Interviewer: The target is the LexA repressor DNA-binding domain-containing protein from Lentibacillus.

Target sequence: MQLSDFERKLVTILKHNNKKGKVPSIRELEVRSGHSSDEIQKSVNDLINRNWIEENNGEWIVKNKLF

Starting minibinder: SDEELDEIVKKLLYIWEVKDDLEKVEKILKSMPIETVRELVSFMKKIIEEGKEEEYGMQFEDFLYFVDDVLDKIEKEQ

Modelled complex:
């Protein structure tokens, strides 16, 4: 299943920040994506269910083998 | 030239930020000479080094990440 353009944007943001040891907050994601927290949360939940993202201690980490 | 690179960045960033059309940005980048894409990445990195990314908006650094990822794809296909 291919990622939507918005999902690709979220994964891009998260992946590069995870490589720096950082996980952006949902407020940071709102600013950096231009989308609401509700839209971000829905997309992240879908990405988690599809194993693109893992949630650890309230933090979102991109699983690196899906690129 | 820097003026030409600036114009390309602004056009592609608009598509990325306003249209959320990452597929179109990727297709455009893949249609360019690879040397031009390398120059775009270098230009955008220089903007960040000089602290000028605010002139392009809040999504500029993430846009650079995407362009750099696309460049990596192009280079692997060489």
């Amino acid at each position: 299943m291919q990622l939507s353009d918005f999902e690709r944007k979220l994964v891009t943001i998260l992946k590069h920040n995870n490589k720096k040891g950082k996980v952006p907050s949902i407020r940071e994601l709102e600013v950096r994506s231009g989308h609401s927290s509700d839209e971000i949360q829905k997309s992240v939940n879908d990405l988690i269910n599809r194993n693109w993202i893992e949630e650890n201690n309230g933090e979102w980490i991109v699983k690196n083998k899906l690129f | 030239s820097d003026e030409e690179l600036d114009e390309i960045v602004k056009k592609l960033l608009y598509i990325w930020e306003v249209k959320d059309d990452l597929e179109k940005v990727e297709k455009i980048l893949k249609s360019m000479p690879i040397e031009t894409v390398r120059e775009l990445v270098s230009f955008m990195k220089k903007i960040i080094e000089e602290g000028k990314e605010e002139e392009y908006g809040m999504q500029f650094e993430d846009f650079l990440y995407f362009v750099d990822d696309v460049l990596d794809k192009i280079e692997k296909e060489q």

Designer: All structures and binding effects here are predictions from modelled interfaces, not measurements.

Interviewer: Does M58F reduce the binder's predicted hold on the target?

Designer: No, the modelled hold is about the same. The binder's Met58 sits in a loop against the target's Val31, and phenylalanine makes the same contact. Either hydrophobic side chain seems adequate, so the starting design remains the current lead.

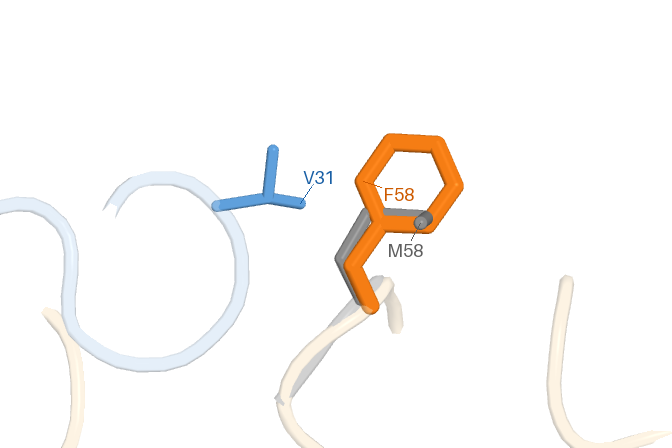
M58F beside the target's Val31, with the old side chain in gray, the new one in orange and target residues in blue. Here and below, any dashes link polar atoms that lie close in one sampled model; the text follows the consensus of the predictions, so the two can differ.

Interviewer: Is the D69E variant predicted to be a stronger binder?

Designer: Yes, stronger, and it becomes the current lead. Both acids, on the binder's helix 5, form a salt bridge with the target's Lys15. Glutamate's extra reach may let the neighbors settle differently: the binder's Trp16 and Tyr65 gain packing on the target's Thr12, and Tyr65 also on Lys15, though contacts with the target's Asp5 and Arg32 are lost.

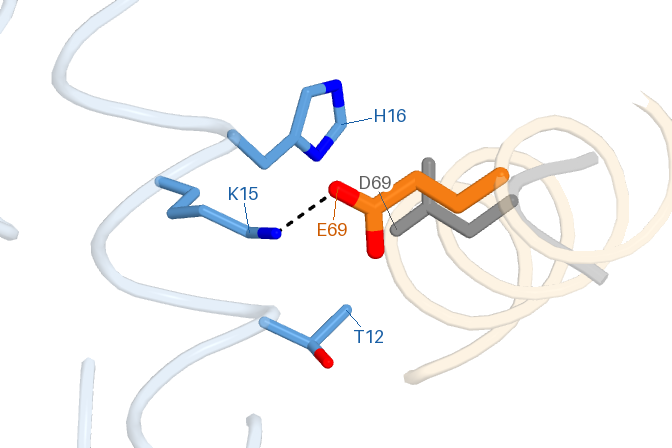
D69E with the target's Thr12, Lys15 and His16.

Interviewer: Does W16Q weaken predicted binding?

Designer: Yes, greatly. Trp16, on the binder's helix 1, lies against the target's Lys9 and Thr12 and makes a backbone hydrogen bond to Lys9. Glutamine only grazes Lys9. The broad ring probably covers the lysine's hydrocarbon stem in a way that a small polar group cannot. Trp16 stays.

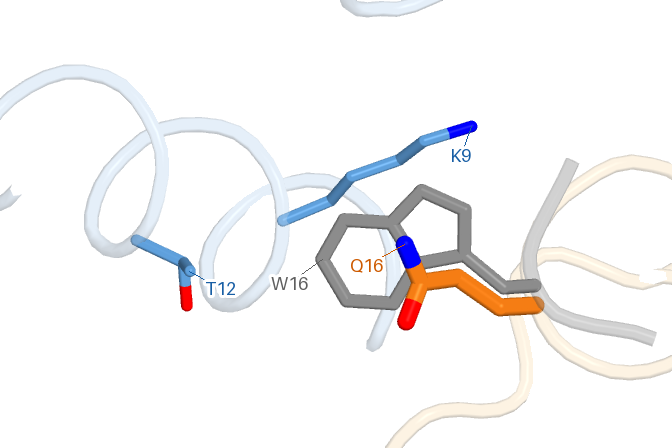
W16Q with the target's Lys9 and Thr12.

Interviewer: Does Y65Q loosen the modelled hold on the target?

Designer: Yes, it is expected to be far looser. The binder's Tyr65, on helix 5, spans the target's Thr12, Lys15, His16 and Lys19. Glutamine reaches only Thr12 and His16, and the binder's Asp62 and Phe66 lose contacts too. That suggests this stretch of target helix needs a wide, flat partner, so tyrosine is kept.

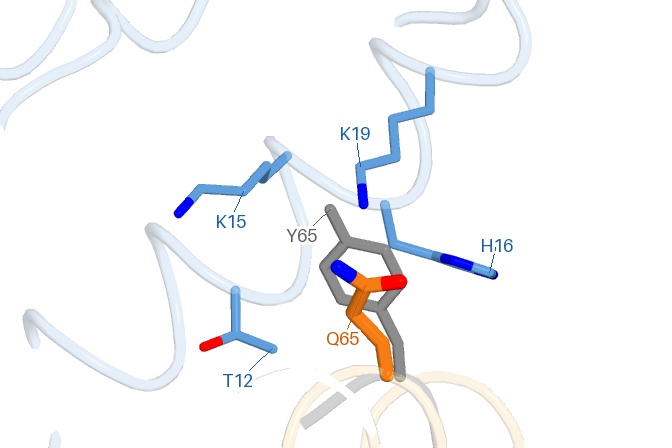
Y65Q with the target's Thr12, Lys15, His16 and Lys19.

Interviewer: Is the E23Q variant expected to bind more strongly?

Designer: No, it is predicted to bind about as well. Glu23, on the binder's helix 2, lies near the like-charged Asp5 of the target. Glutamine removes that pairing and keeps its backbone hydrogen bond to Asp5, while the binder's Leu22 loses its own. Any relief seems small or offset, and the current lead is unchanged.

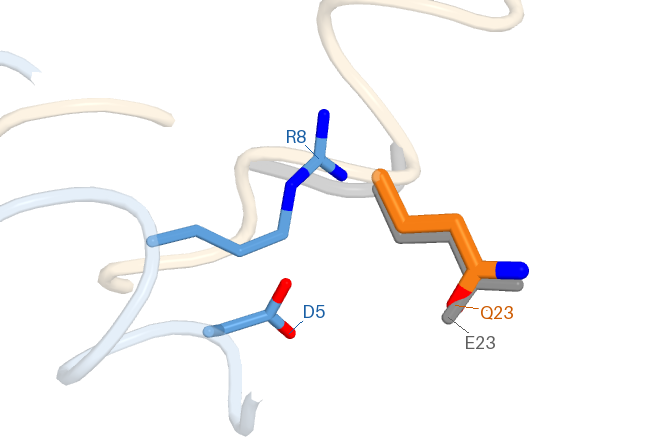
E23Q with the target's Asp5 and Arg8.

Interviewer: In the models, does Q59I weaken binding?

Designer: Yes, by a large margin. Gln59, on the binder's helix 5, hydrogen-bonds to the target's Lys9 and rests against Arg32. Isoleucine preserves the packing, but its side chain cannot accept a hydrogen bond. The binder's Trp16 also loses its bond to Lys9 and its contact with Thr12. A polar tip appears important here, and Gln59 stays.

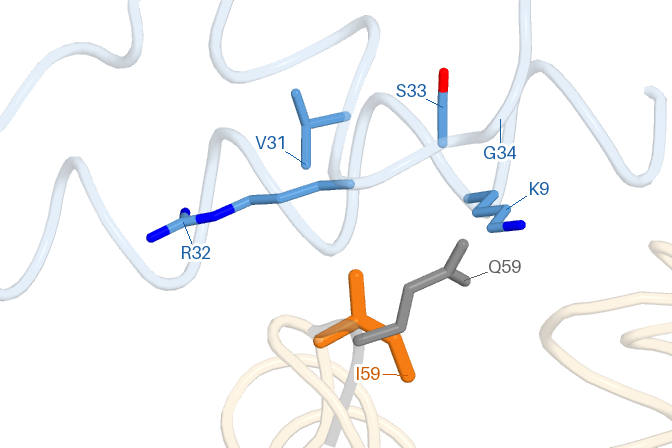
Q59I with the target's Lys9, Val31, Arg32, Ser33 and Gly34.

Interviewer: Does Y65S reduce how well the binder is predicted to hold on?

Designer: Yes, the computed hold drops sharply. Of the target residues that tyrosine covers, serine touches only His16, and the binder's Asp62 and Phe66 again lose contacts. A hydroxyl alone evidently cannot stand in for the ring, so the substitution is dropped.

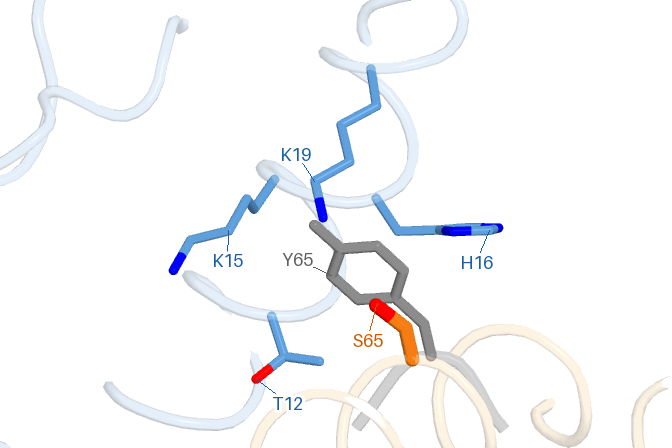
Y65S with the target's Thr12, Lys15, His16 and Lys19.

Interviewer: Is the E61Y variant a stronger binder in the predictions?

Designer: No, it is modelled as weaker. Glu61, on the binder's helix 5, only brushes the target's His16 and Lys20, whereas tyrosine sits against both. The added packing doesn't explain the decline, though losing a negative charge near lysine might contribute. Glu61 remains.

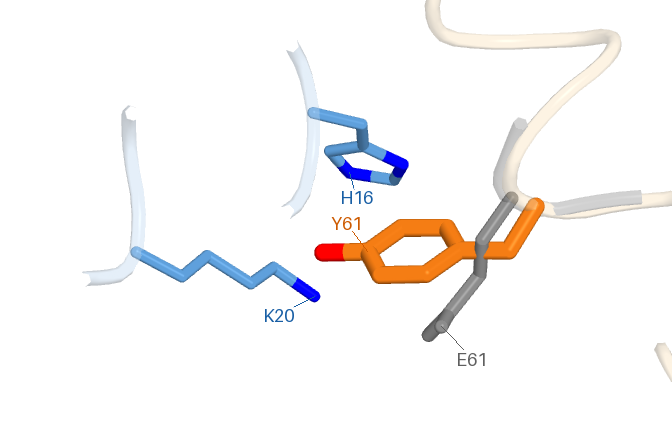
E61Y with the target's His16 and Lys20.

Interviewer: Is D62L expected to weaken binding?

Designer: Yes, severely. From helix 5, the binder's Asp62 touches the target's Ile13, hydrogen-bonds to His16 and forms a salt bridge with Arg32. Leucine can make neither polar interaction, which is a plausible cause, but the variant yields no reliable bound arrangement to inspect. Asp62 is retained.

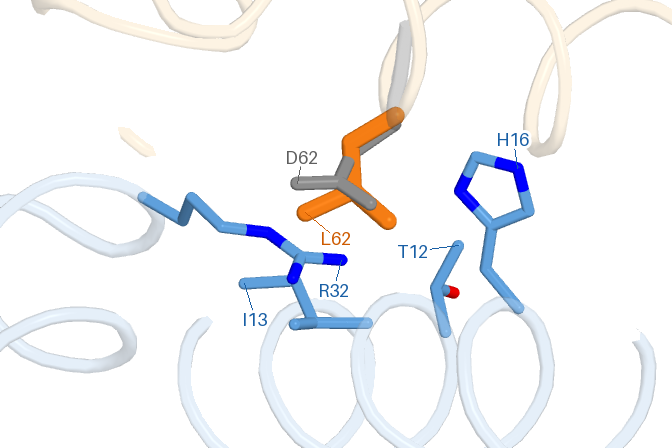
D62L, overlaid on the earlier design's pose, with the target's Thr12, Ile13, His16 and Arg32.

Interviewer: Does L22M/Y65R reduce the modelled hold?

Designer: Yes, the predicted hold is far poorer, and the variant's placement is uncertain. In the current lead, Leu22 on helix 2 nestles against the target's Arg8 and Lys9, with a backbone bond to Asp5. Arginine at binder position 65 would replace the ring with a positive charge near the target's Lys15 and Lys19. That looks unfavorable, but the two substitutions cannot be judged separately. Neither is kept.

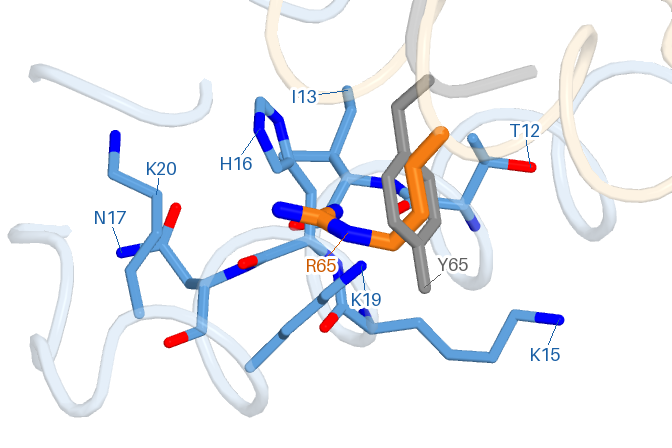
Y65R from the L22M/Y65R variant, overlaid on the earlier design's pose, with target residues including Thr12, Lys15, His16 and Lys19.

Interviewer: Is the D20E variant computed to be a stronger binder?

Designer: Yes, stronger, making it the current lead. Asp20, in a binder loop, has a salt bridge to the target's Lys9 and a hydrogen bond to His35. Glutamate keeps both and adds packing against those residues and the target's Phe6. The extra methylene seems to improve the fit, even though the binder's Trp16 and Tyr65 lose touch with the target's Thr12.

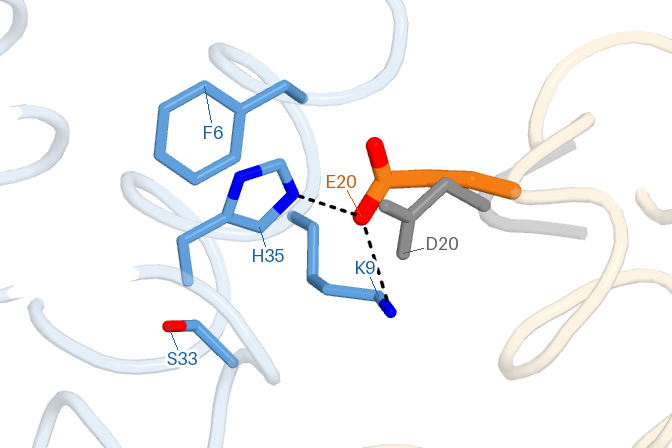
D20E with the target's Phe6, Lys9, Ser33 and His35.

Interviewer: Does K10R weaken modelled binding?

Designer: No, predicted binding looks unaffected. Neither lysine nor arginine at this spot on the binder's helix 1 makes a lasting contact with the target, and the charge is the same. Lys10 stays.

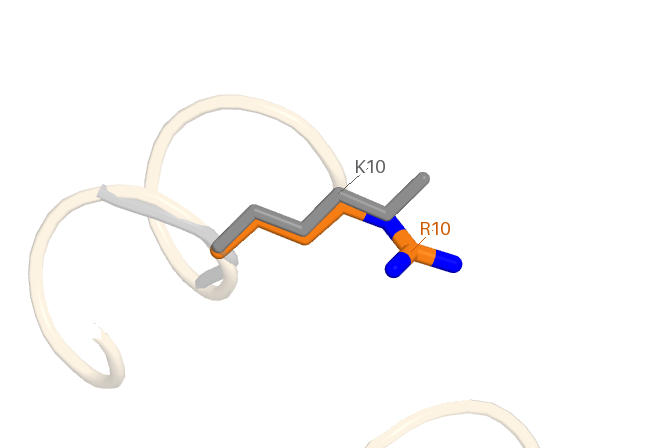
K10R, with no target residue near enough to be drawn.

Interviewer: Does D62N reduce the expected hold on the target?

Designer: Yes, the predicted loss is large. Asparagine still touches the target's Ile13 and hydrogen-bonds to Arg32, but the salt bridge and the bond to His16 disappear. The binder's Trp16 and Tyr65 each lose a contact as well. Since asparagine is nearly aspartate's size, this result and the leucine one both point to the negative charge. Aspartate is kept.

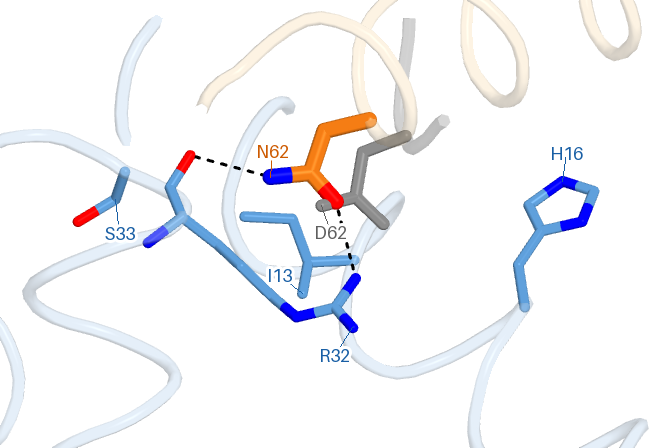
D62N with the target's Ile13, His16, Arg32 and Ser33.

Interviewer: Is the E20R variant predicted to bind more strongly?

Designer: No, far more weakly. Arginine in this binder loop touches the target's His35 and bonds to the backbone of Gly34, but gives up the Lys9 salt bridge, the His35 hydrogen bond and the packing on Phe6 and Lys9. Lys9 probably favors an opposite charge here, so Glu20 remains.

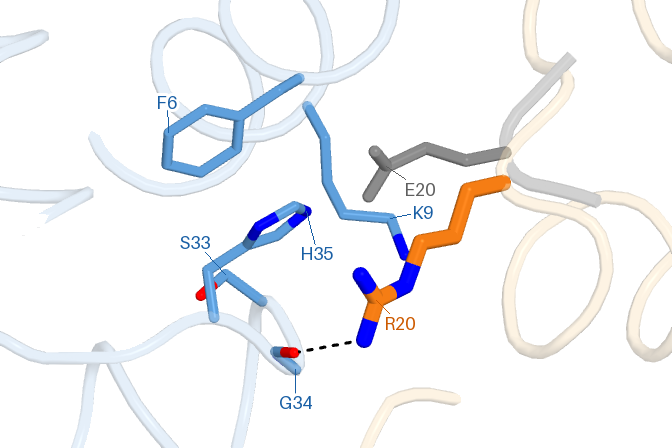
E20R with the target's Phe6, Lys9, Gly34 and His35.

Interviewer: Does E23G/E26Q weaken predicted binding?

Designer: No, it is predicted to strengthen it, and this variant becomes the current lead. Both positions are on the binder's helix 2. Gly23 keeps the backbone bond to the target's Asp5. Gln26 trades a salt bridge with the target's Arg8 for a hydrogen bond and gains packing on its Phe67.

The binder's Phe66 also shifts its contact from Arg8 to Phe67, its Lys73 no longer sits near the like-charged Arg8, and its Trp16 and Tyr65 regain the target's Thr12. This repacking may explain the gain, but neither substitution can be credited alone.

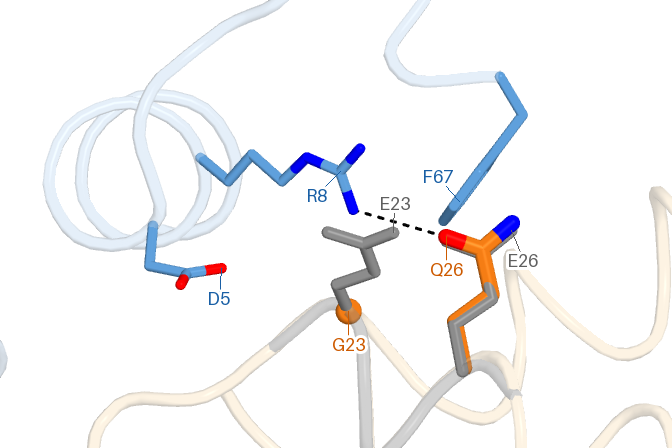
E23G/E26Q with the target's Asp5, Arg8 and Phe67.

Interviewer: Does F66N reduce the binder's modelled hold?

Designer: Yes, the expected hold is much weaker. Phe66, on the binder's helix 5, rests on the target's Thr12 and Phe67, while asparagine scarcely reaches Thr12. The binder's Trp16 and Glu20 also lose contacts around the target's Lys9, suggesting that the ring helps seat the wider interface. Phe66 stays.

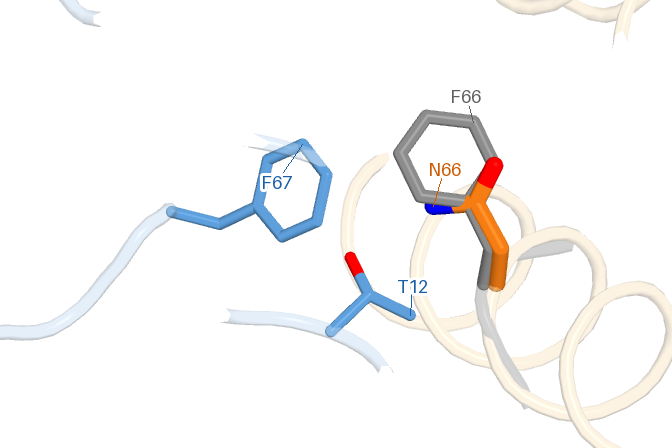
F66N with the target's Thr12 and Phe67.

Interviewer: Which design comes out best overall?

Designer: The one carrying D20E/E23G/E26Q/D69E. It is predicted to bind far better than the start, with a confidently modelled interface.

Final sequence: SDEELDEIVKKLLYIWEVKEDLGKVQKILKSMPIETVRELVSFMKKIIEEGKEEEYGMQFEDFLYFVDEVLDKIEKEQ

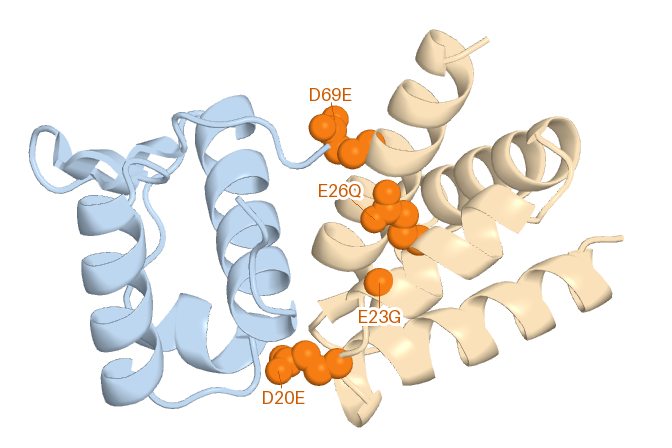
The final complex, with the target in pale blue, the binder in pale orange and the side chains changed by D20E/E23G/E26Q/D69E as orange spheres.

Interviewer: What does this target want from a binder?

Designer: The predictions favor large aromatic side chains along the target helix running from Lys9 to His16: the binder's Trp16, Tyr65 and Phe66. They also favor acids facing the target's positive charges, with the binder's Asp62 at Arg32, Glu20 at Lys9 and Glu69 at Lys15. At binder positions 20 and 69, glutamate fares better than aspartate. The binder's Gln59 offers the target's Lys9 a further polar partner, and its Gly23 and Gln26 are favored as a pair.

Binder positions 10 and 58 tolerate the similar side chains tried. The predictions argue against replacing the aromatics with smaller polar residues, neutralizing position 62, reversing the charge at 20, or putting isoleucine at 59 or tyrosine at 61.